The binder covered a largely hydrophobic stretch of β-sheet on its target, an AsnC family protein from Alphaproteobacteria, along with neighboring loops and a helix rich in charged residues.

Target sequence: MDELDKRLITELRINGRASVPQLAELLGVARATAQKRLDRMIANGDIKGFTVRVRDDIGKDQIRAFMLIEMSGSSLKATISAIKRVPGLTGVFNTNGIWDVIAELEVSTISELNEVISTIRSLQGVSKSETFIMLGPA

The starting design was a three-helix minibinder of 66 residues: SNEALRRLYQRVRRVLALLDEGPRRVYEGVFEKMLDYVQHGGLSERQKAFLMQFINRILDRIEARH

Structure prediction before any mutation:
């Protein structure tokens, strides 16, 4: 995949219903060029397909958050294992030294969120954390 | 707003290209989840802006180390 292919995929990530004329205009290429590249990427599997997101969760409100975690010193494996065991996490990403861990959280209440954050912050080897909370519809 | 989102997708790609394959794949997963939430998480425009700012702060830190 070249840069034009990557740009085309970016536009489709933003609007999966973008027409070939729209893609061509956004990329500054002829319509035939955009069509040919799109067809090739679908045929060769660079684009695996298109789908819809359908709400499959009924009546459940969740509080979601991302937590950026810095760790100190010599406790990496044990600390990461401890983080992974905290209830309420839906993802843990070891980032190889820029942030040490990024955690994805999903809980039912603000009280539960605070408990998860406090638990992680109290673990030996966690030196700093930042949390972004995604509040639901206002 | 699609222009701001387009610029953010492009910045993510550009900044992650600075990383070795291992760390790059981890951050690709993280940003994929965050960007999906920006677009499909039911957020208000103000909340989308806050999450996009949060993404940019992570990108700033990556760039500062490279």
């Amino acid at each position: 995949m070249d840069e034009l292919d990557k740009r085309l995929i970016t536009e489709l990530r933003i609007n999966g219903r973008a027409s070939v004329p729209q893609l061509a205009e956004l990329l500054g290429v002829a319509r035939a060029t955009a069509q040919k590249r799109l067809d090739r990427m679908i045929a060769n599997g660079d684009i695996k397909g298109f789908t819809v997101r359908v709400r499959d969760d009924i009546g459940k409100d969740q509080i979601r958050a991302f937590m950026l975690i810095e760790m100190s010193g010599s406790s990496l494996k044990a600390t990461i294992s401890a983080i992974k065991r905290v209830p309420g996490l839906t993802g843990v990403f070891n980032t190889n030294g820029i942030w040490d861990v990024i955690a994805e959280l999903e809980v039912s209440t603000i009280s539960e969120l605070n408990e998860v954050i406090s638990t992680i912050r109290s673990l030996q080897g966690v030196s700093k954390s930042e949390t972004f909370i995604m509040l639901g519809p206002a | 707003s699609n222009e701001a989102l387009r610029r953010l997708y492009q910045r993510v790609r550009r900044v992650l290209a600075l990383l070795d394959e291992g760390p790059r794949r981890v951050y690709e997963g993280v940003f994929e989840k965050m960007l999906d939430y920006v677009q499909h998480g039911g957020l208000s425009e103000r909340q989308k802006a806050f999450l996009m700012q949060f993404i940019n702060r992570i990108l700033d830190r990556i760039e500062a180390r490279h």

Binder helix 1 lay along the target's helix from Glu3 to Ile14, helix 2 crossed the sheet at target Phe66, Phe93 and Ile102, and helix 3 covered target Phe132. All structures and binding effects described here were inferred by computation, not observed in experiments. Each mutant carried one mutation in the baseline, the best binder so far, and only improvements were carried forward.

## Mutant 1: position 6

Changing arginine 6 to methionine in helix 1 was predicted to diminish binding. Arg6 had formed a salt bridge with target Glu11 and rested against Ile14. Methionine lacks the charge for that bridge, a plausible cause, but the mutant could not be placed reliably, so its contacts remained unknown.

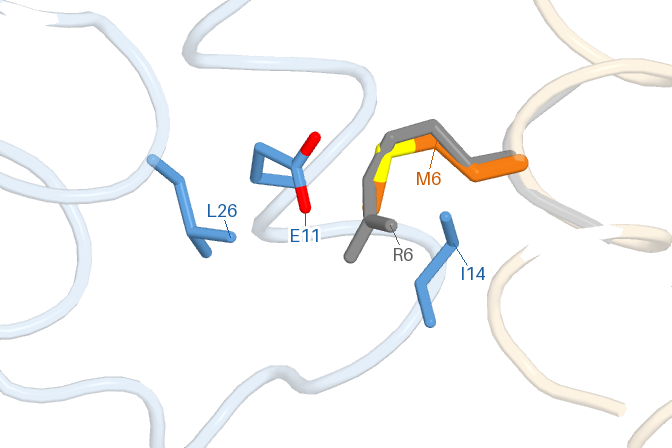
Arginine 6 to methionine, overlaid on the earlier design's pose, with the old side chain gray, the new one orange, and target Glu11, Ile14 and Leu26 blue. These views use one predicted model apiece and draw its polar contacts as dashes; the discussion ignores those that don't recur across predictions.

## Mutant 2: position 51

Leucine 51 to valine, in helix 3, left the score about the same. Both side chains touched target Phe132, suggesting that a smaller hydrophobic group sufficed. Leu51 stayed.

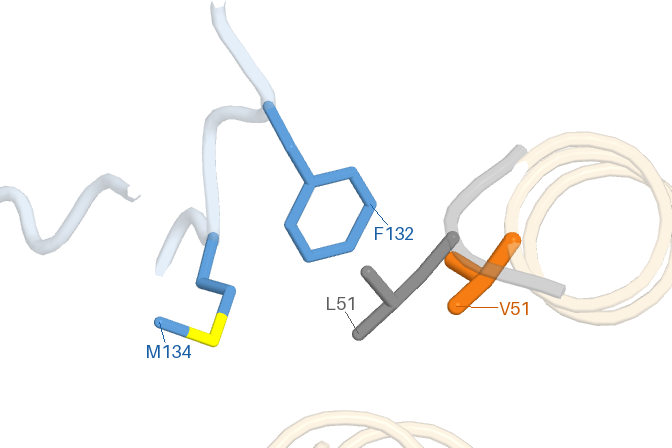
Leucine 51 to valine, with target Phe132 and Met134.

## Mutant 3: position 50

Phenylalanine 50 to glutamine, in helix 3, was predicted to boost binding and entered the baseline. Glutamine kept the contact with target Phe132. Elsewhere, binder Tyr37 gained a hydrogen bond to target Glu104 and binder Leu43 reached target Met134, although binder Tyr27 left target Ile102. A slimmer, flexible side chain may have let the helices settle better.

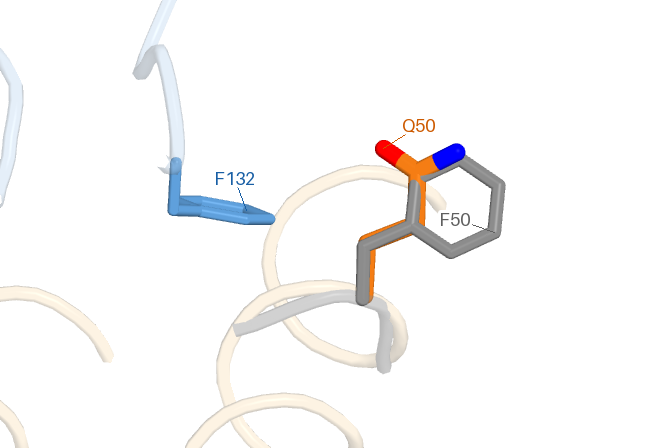
Phenylalanine 50 to glutamine, beside target Phe132.

## Mutant 4: position 13

Arginine 13 to isoleucine, in binder helix 1, was computed to be neutral. Isoleucine preserved the packing against target Lys6 but gave up the salt bridge to Glu3. That charge pair apparently added little, as is common when water competes for the charges.

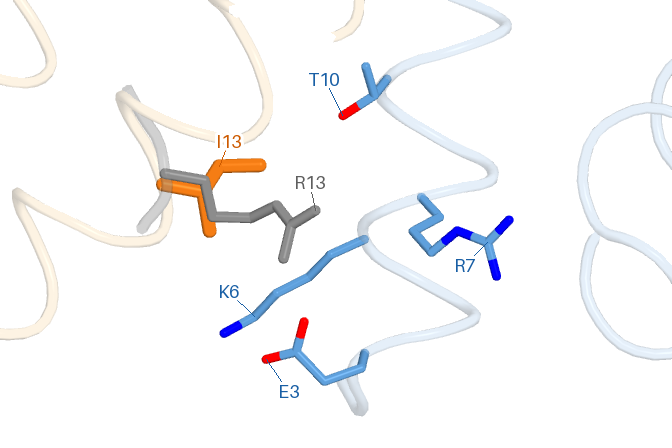
Arginine 13 to isoleucine, with target Glu3, Lys6, Arg7 and Thr10.

## Mutant 5: position 47

Glutamine 47 to alanine, in helix 3, made little difference to predicted binding. Gln47 had hydrogen-bonded to the backbone of target Leu135, whereas alanine only grazed Phe132 and Leu135. The bond therefore seemed dispensable.

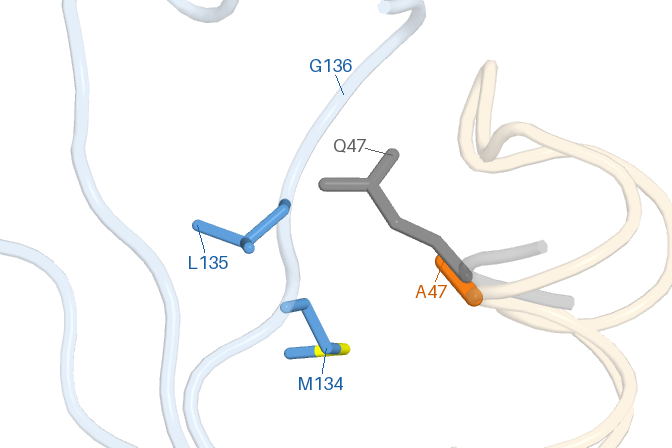
Glutamine 47 to alanine, near target Met134, Leu135 and Gly136.

## Mutant 6: position 29

Glycine 29 to isoleucine, in helix 2, scored about level with the baseline. A glancing contact with target Phe93 became proper packing, while binder Gln39 lost its hydrogen bond to the backbone of target Arg13. The two effects may have canceled, or both may have been minor.

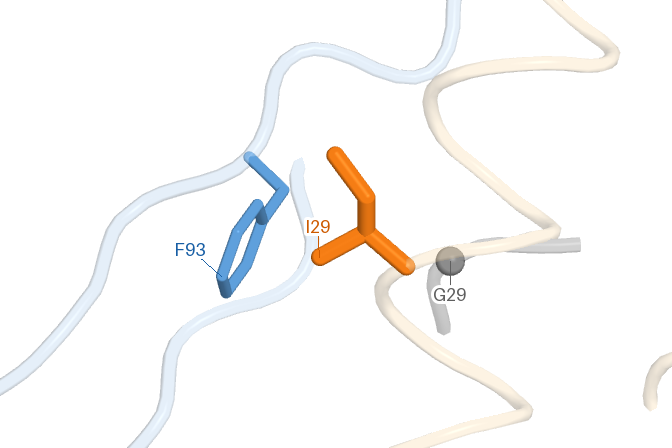
Glycine 29 to isoleucine, beside target Phe93.

## Mutant 7: position 32

Shortening glutamate 32 to aspartate in helix 2 was predicted to leave binding essentially unchanged. Either acid formed a salt bridge with target Arg13, so side-chain length seemed unimportant. Contacts of binder Leu43 with target Met134 and binder Phe54 with target Glu130 disappeared at no evident cost.

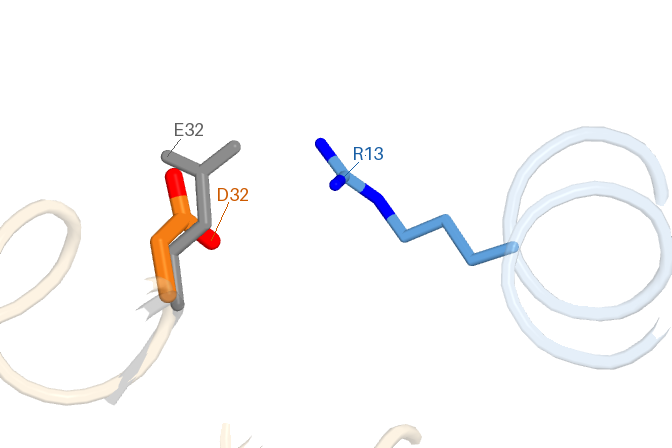
Glutamate 32 to aspartate, with target Arg13.

## Mutant 8: position 26

Valine 26 to glycine, in helix 2, was superior by the score and joined Gln50 in the baseline. Valine had pressed against target Phe93 and Thr95; glycine merely brushed these and Asn94. However, binder Tyr27 regained target Ile102 and binder Val30 reached target Phe66, while the same Leu43 and Phe54 contacts lapsed as in the previous mutant. Glycine usually destabilizes helices, but removing bulk here may have let this one sit closer to the sheet.

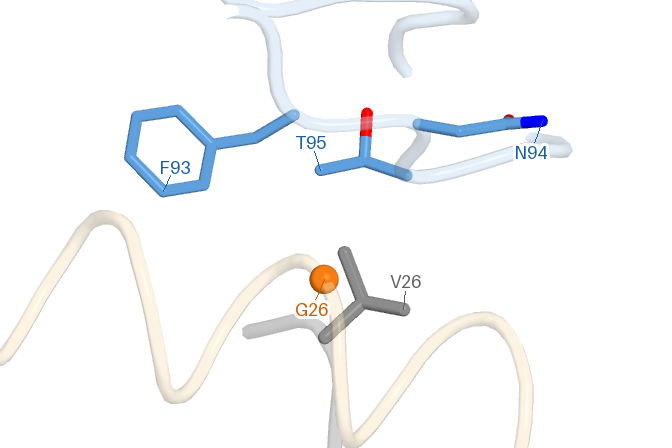
Valine 26 to glycine, with target Phe93, Asn94 and Thr95.

## Mutant 9: position 50

Changing glutamine 50 to phenylalanine was computed to be strongly unfavorable, so Gln50 remained. Both residues lay against target Phe132, and the mutant even added contacts from binder Pro23 to target Asn96 and binder Lys33 to target Phe93. The contacts did not explain the drop, but glutamine had now outperformed phenylalanine in two backgrounds.

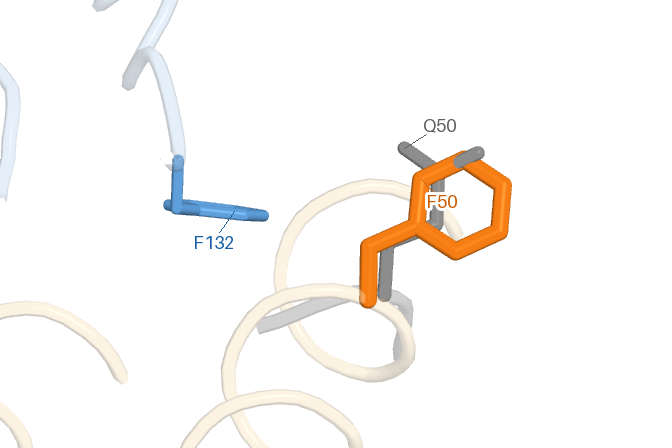
Glutamine 50 to phenylalanine, beside target Phe132.

## Mutant 10: position 34

Methionine 34 to isoleucine, in helix 2, was far inferior by the score. Contact with target Phe66 survived, but the surrounding interface rearranged. Among other shifts, binder Lys33 moved from target Phe66 to Phe93, binder Gln50 left target Phe132, and binder Arg61 switched its salt bridge from target Glu70 to Glu130. Isoleucine branches next to the backbone and probably could not fit as flexible methionine had.

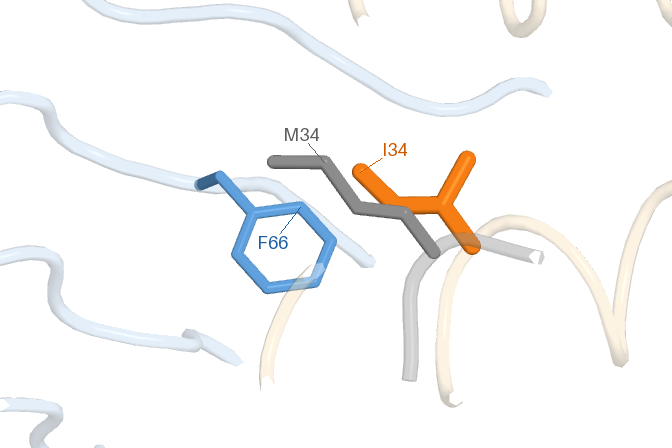
Methionine 34 to isoleucine, with target Phe66.

## Mutant 11: position 54

Phenylalanine 54 to aspartate, in helix 3, was predicted to diminish binding greatly. The ring had covered target Leu68 and Phe132. Aspartate reached only Phe132, and binder Gln50 and Leu51 both lost touch with that residue. Placing a charge on this hydrophobic patch likely sacrificed packing and added the cost of stripping water from the acid.

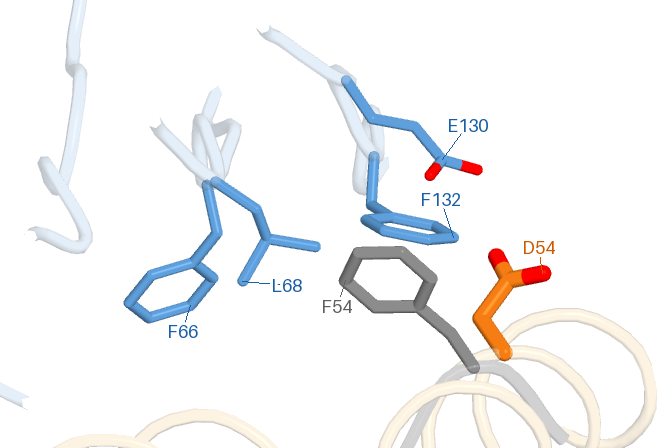
Phenylalanine 54 to aspartate, with target Phe66, Leu68, Glu130 and Phe132.

## Mutant 12: position 30

Valine 30 to alanine, in helix 2, was computed to be favorable and was added to the baseline. Alanine kept valine's contacts with target Phe93 and Ile102 but not Phe66, and binder Lys33 came to rest on target Phe93. As at position 26, one turn away, less bulk seemed to suit the helix face against the sheet.

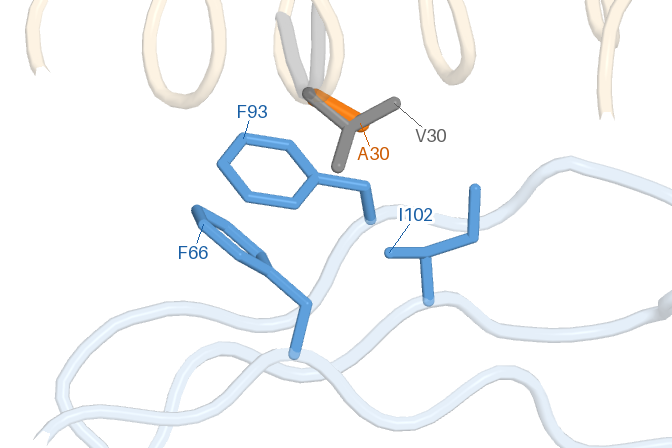
Valine 30 to alanine, with target Phe66, Phe93 and Ile102.

## Mutant 13: position 33

Lysine 33 to arginine, in helix 2, was predicted to boost binding and was carried forward. Arginine retained the packing against target Phe66 and Phe93 and the salt bridge to Glu104, and now also lay against that glutamate. Its broad, flat guanidinium group may have better matched a site combining aromatic rings with an acid.

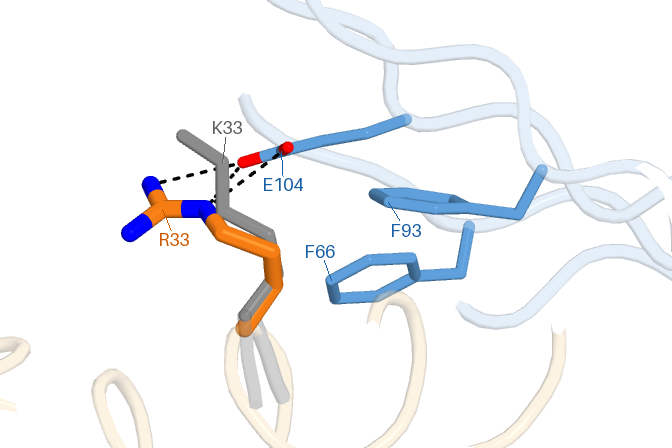
Lysine 33 to arginine, with target Phe66, Phe93 and Glu104.

## Mutant 14: position 47

Glutamine 47 to asparagine left the score roughly unchanged. In this baseline Gln47 only skimmed the target, whereas asparagine packed against target Met134 and Leu135 and hydrogen-bonded to the latter's backbone. The added contacts brought no predicted benefit, and Gln47 stayed.

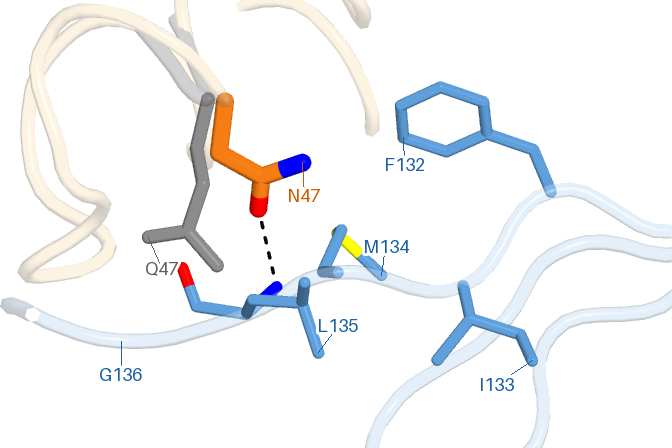
Glutamine 47 to asparagine, with target residues Phe132 through Gly136.

## Mutant 15: position 47

Glutamine 47 to glycine was computed to be neutral. Of glutamine's faint contacts, only that with target Leu135 remained. The backbone of binder Gly41 gained a hydrogen bond to target Arg64, and binder Leu51 replaced Leu43 against target Met134. Together with alanine and asparagine, this pointed to a tolerant position.

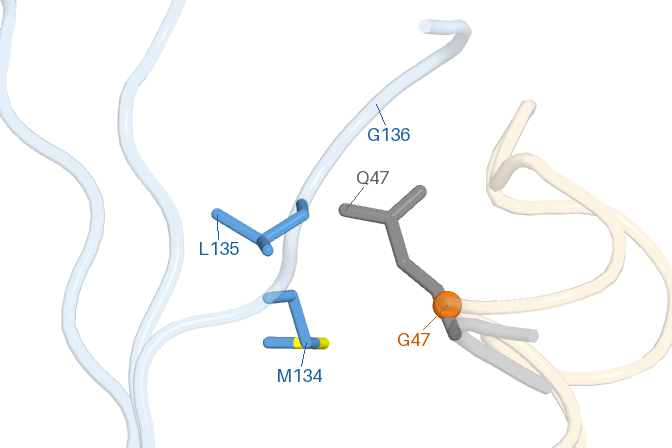
Glutamine 47 to glycine, near target Met134, Leu135 and Gly136.

## Mutant 16: position 9

Tyrosine 9 to glutamine, in helix 1, scored much like the baseline. Tyrosine had lain across target Thr10, Arg13 and Ile14, while glutamine found no lasting partner. Binder Asn2, Leu5 and Arg6 also lost some packing against the target's helix. These losses did not explain the steady score, unless packing there contributed little.

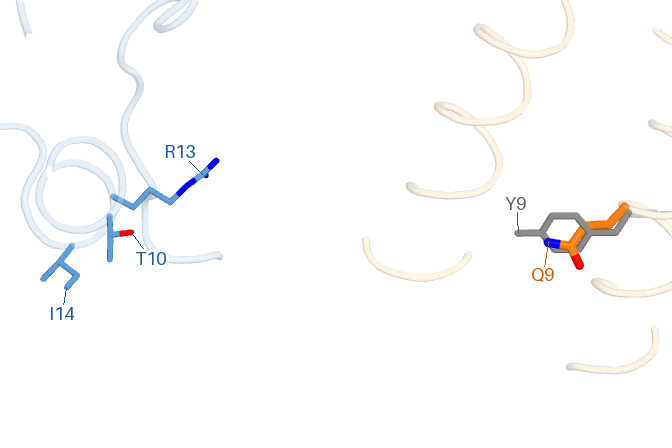
Tyrosine 9 to glutamine, with target Thr10, Arg13 and Ile14.

## Mutant 17: position 27

Tyrosine 27 to glutamine, in helix 2, was predicted to diminish binding sharply. Glutamine kept the contact with target Thr95 but lost Ile102. Despite some gains elsewhere, binder Arg33 left target Phe93, and binder Arg61 left target Ile98 and Trp99. The aromatic ring probably supplied a hydrophobic anchor that a polar amide could not replace.

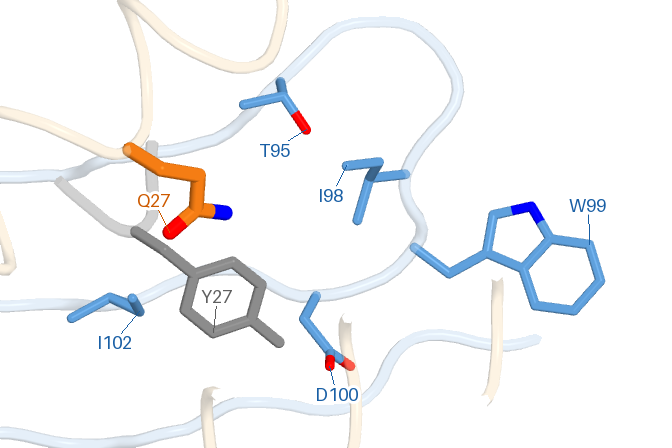
Tyrosine 27 to glutamine, with target Thr95, Ile98, Trp99, Asp100 and Ile102.

## The final design and the target's preferences

The best design was mutant 13, far superior to the start by the score and with a confidently predicted interface. It combined valine 26 to glycine, valine 30 to alanine, lysine 33 to arginine and phenylalanine 50 to glutamine.

Final sequence: SNEALRRLYQRVRRVLALLDEGPRRGYEGAFERMLDYVQHGGLSERQKAQLMQFINRILDRIEARH

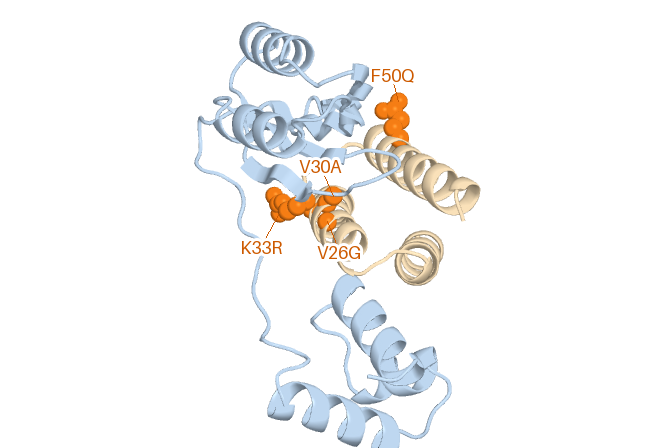
The final complex, with the target pale blue, the binder pale orange, and side chains that differ from the start as orange spheres.

The predictions favored a binder anchored on the target's sheet by hydrophobic side chains: aromatic Tyr27 against target Thr95 and Ile102, flexible Met34 against target Phe66, and aromatic Phe54 against target Leu68 and Phe132. Around these, they preferred small residues at binder positions 26 and 30, glutamine at 50, and arginines at 33 and 6 to pair with target Glu104 and Glu11, respectively. Binder positions 9, 13, 29, 32, 47 and 51 tolerated the mutations tried without improving. The choices to avoid, by these predictions, were a polar amide at 27, β-branching at 26, 30 or 34, phenylalanine at 50, an acid at 54 and, more tentatively, loss of the positive charge at 6.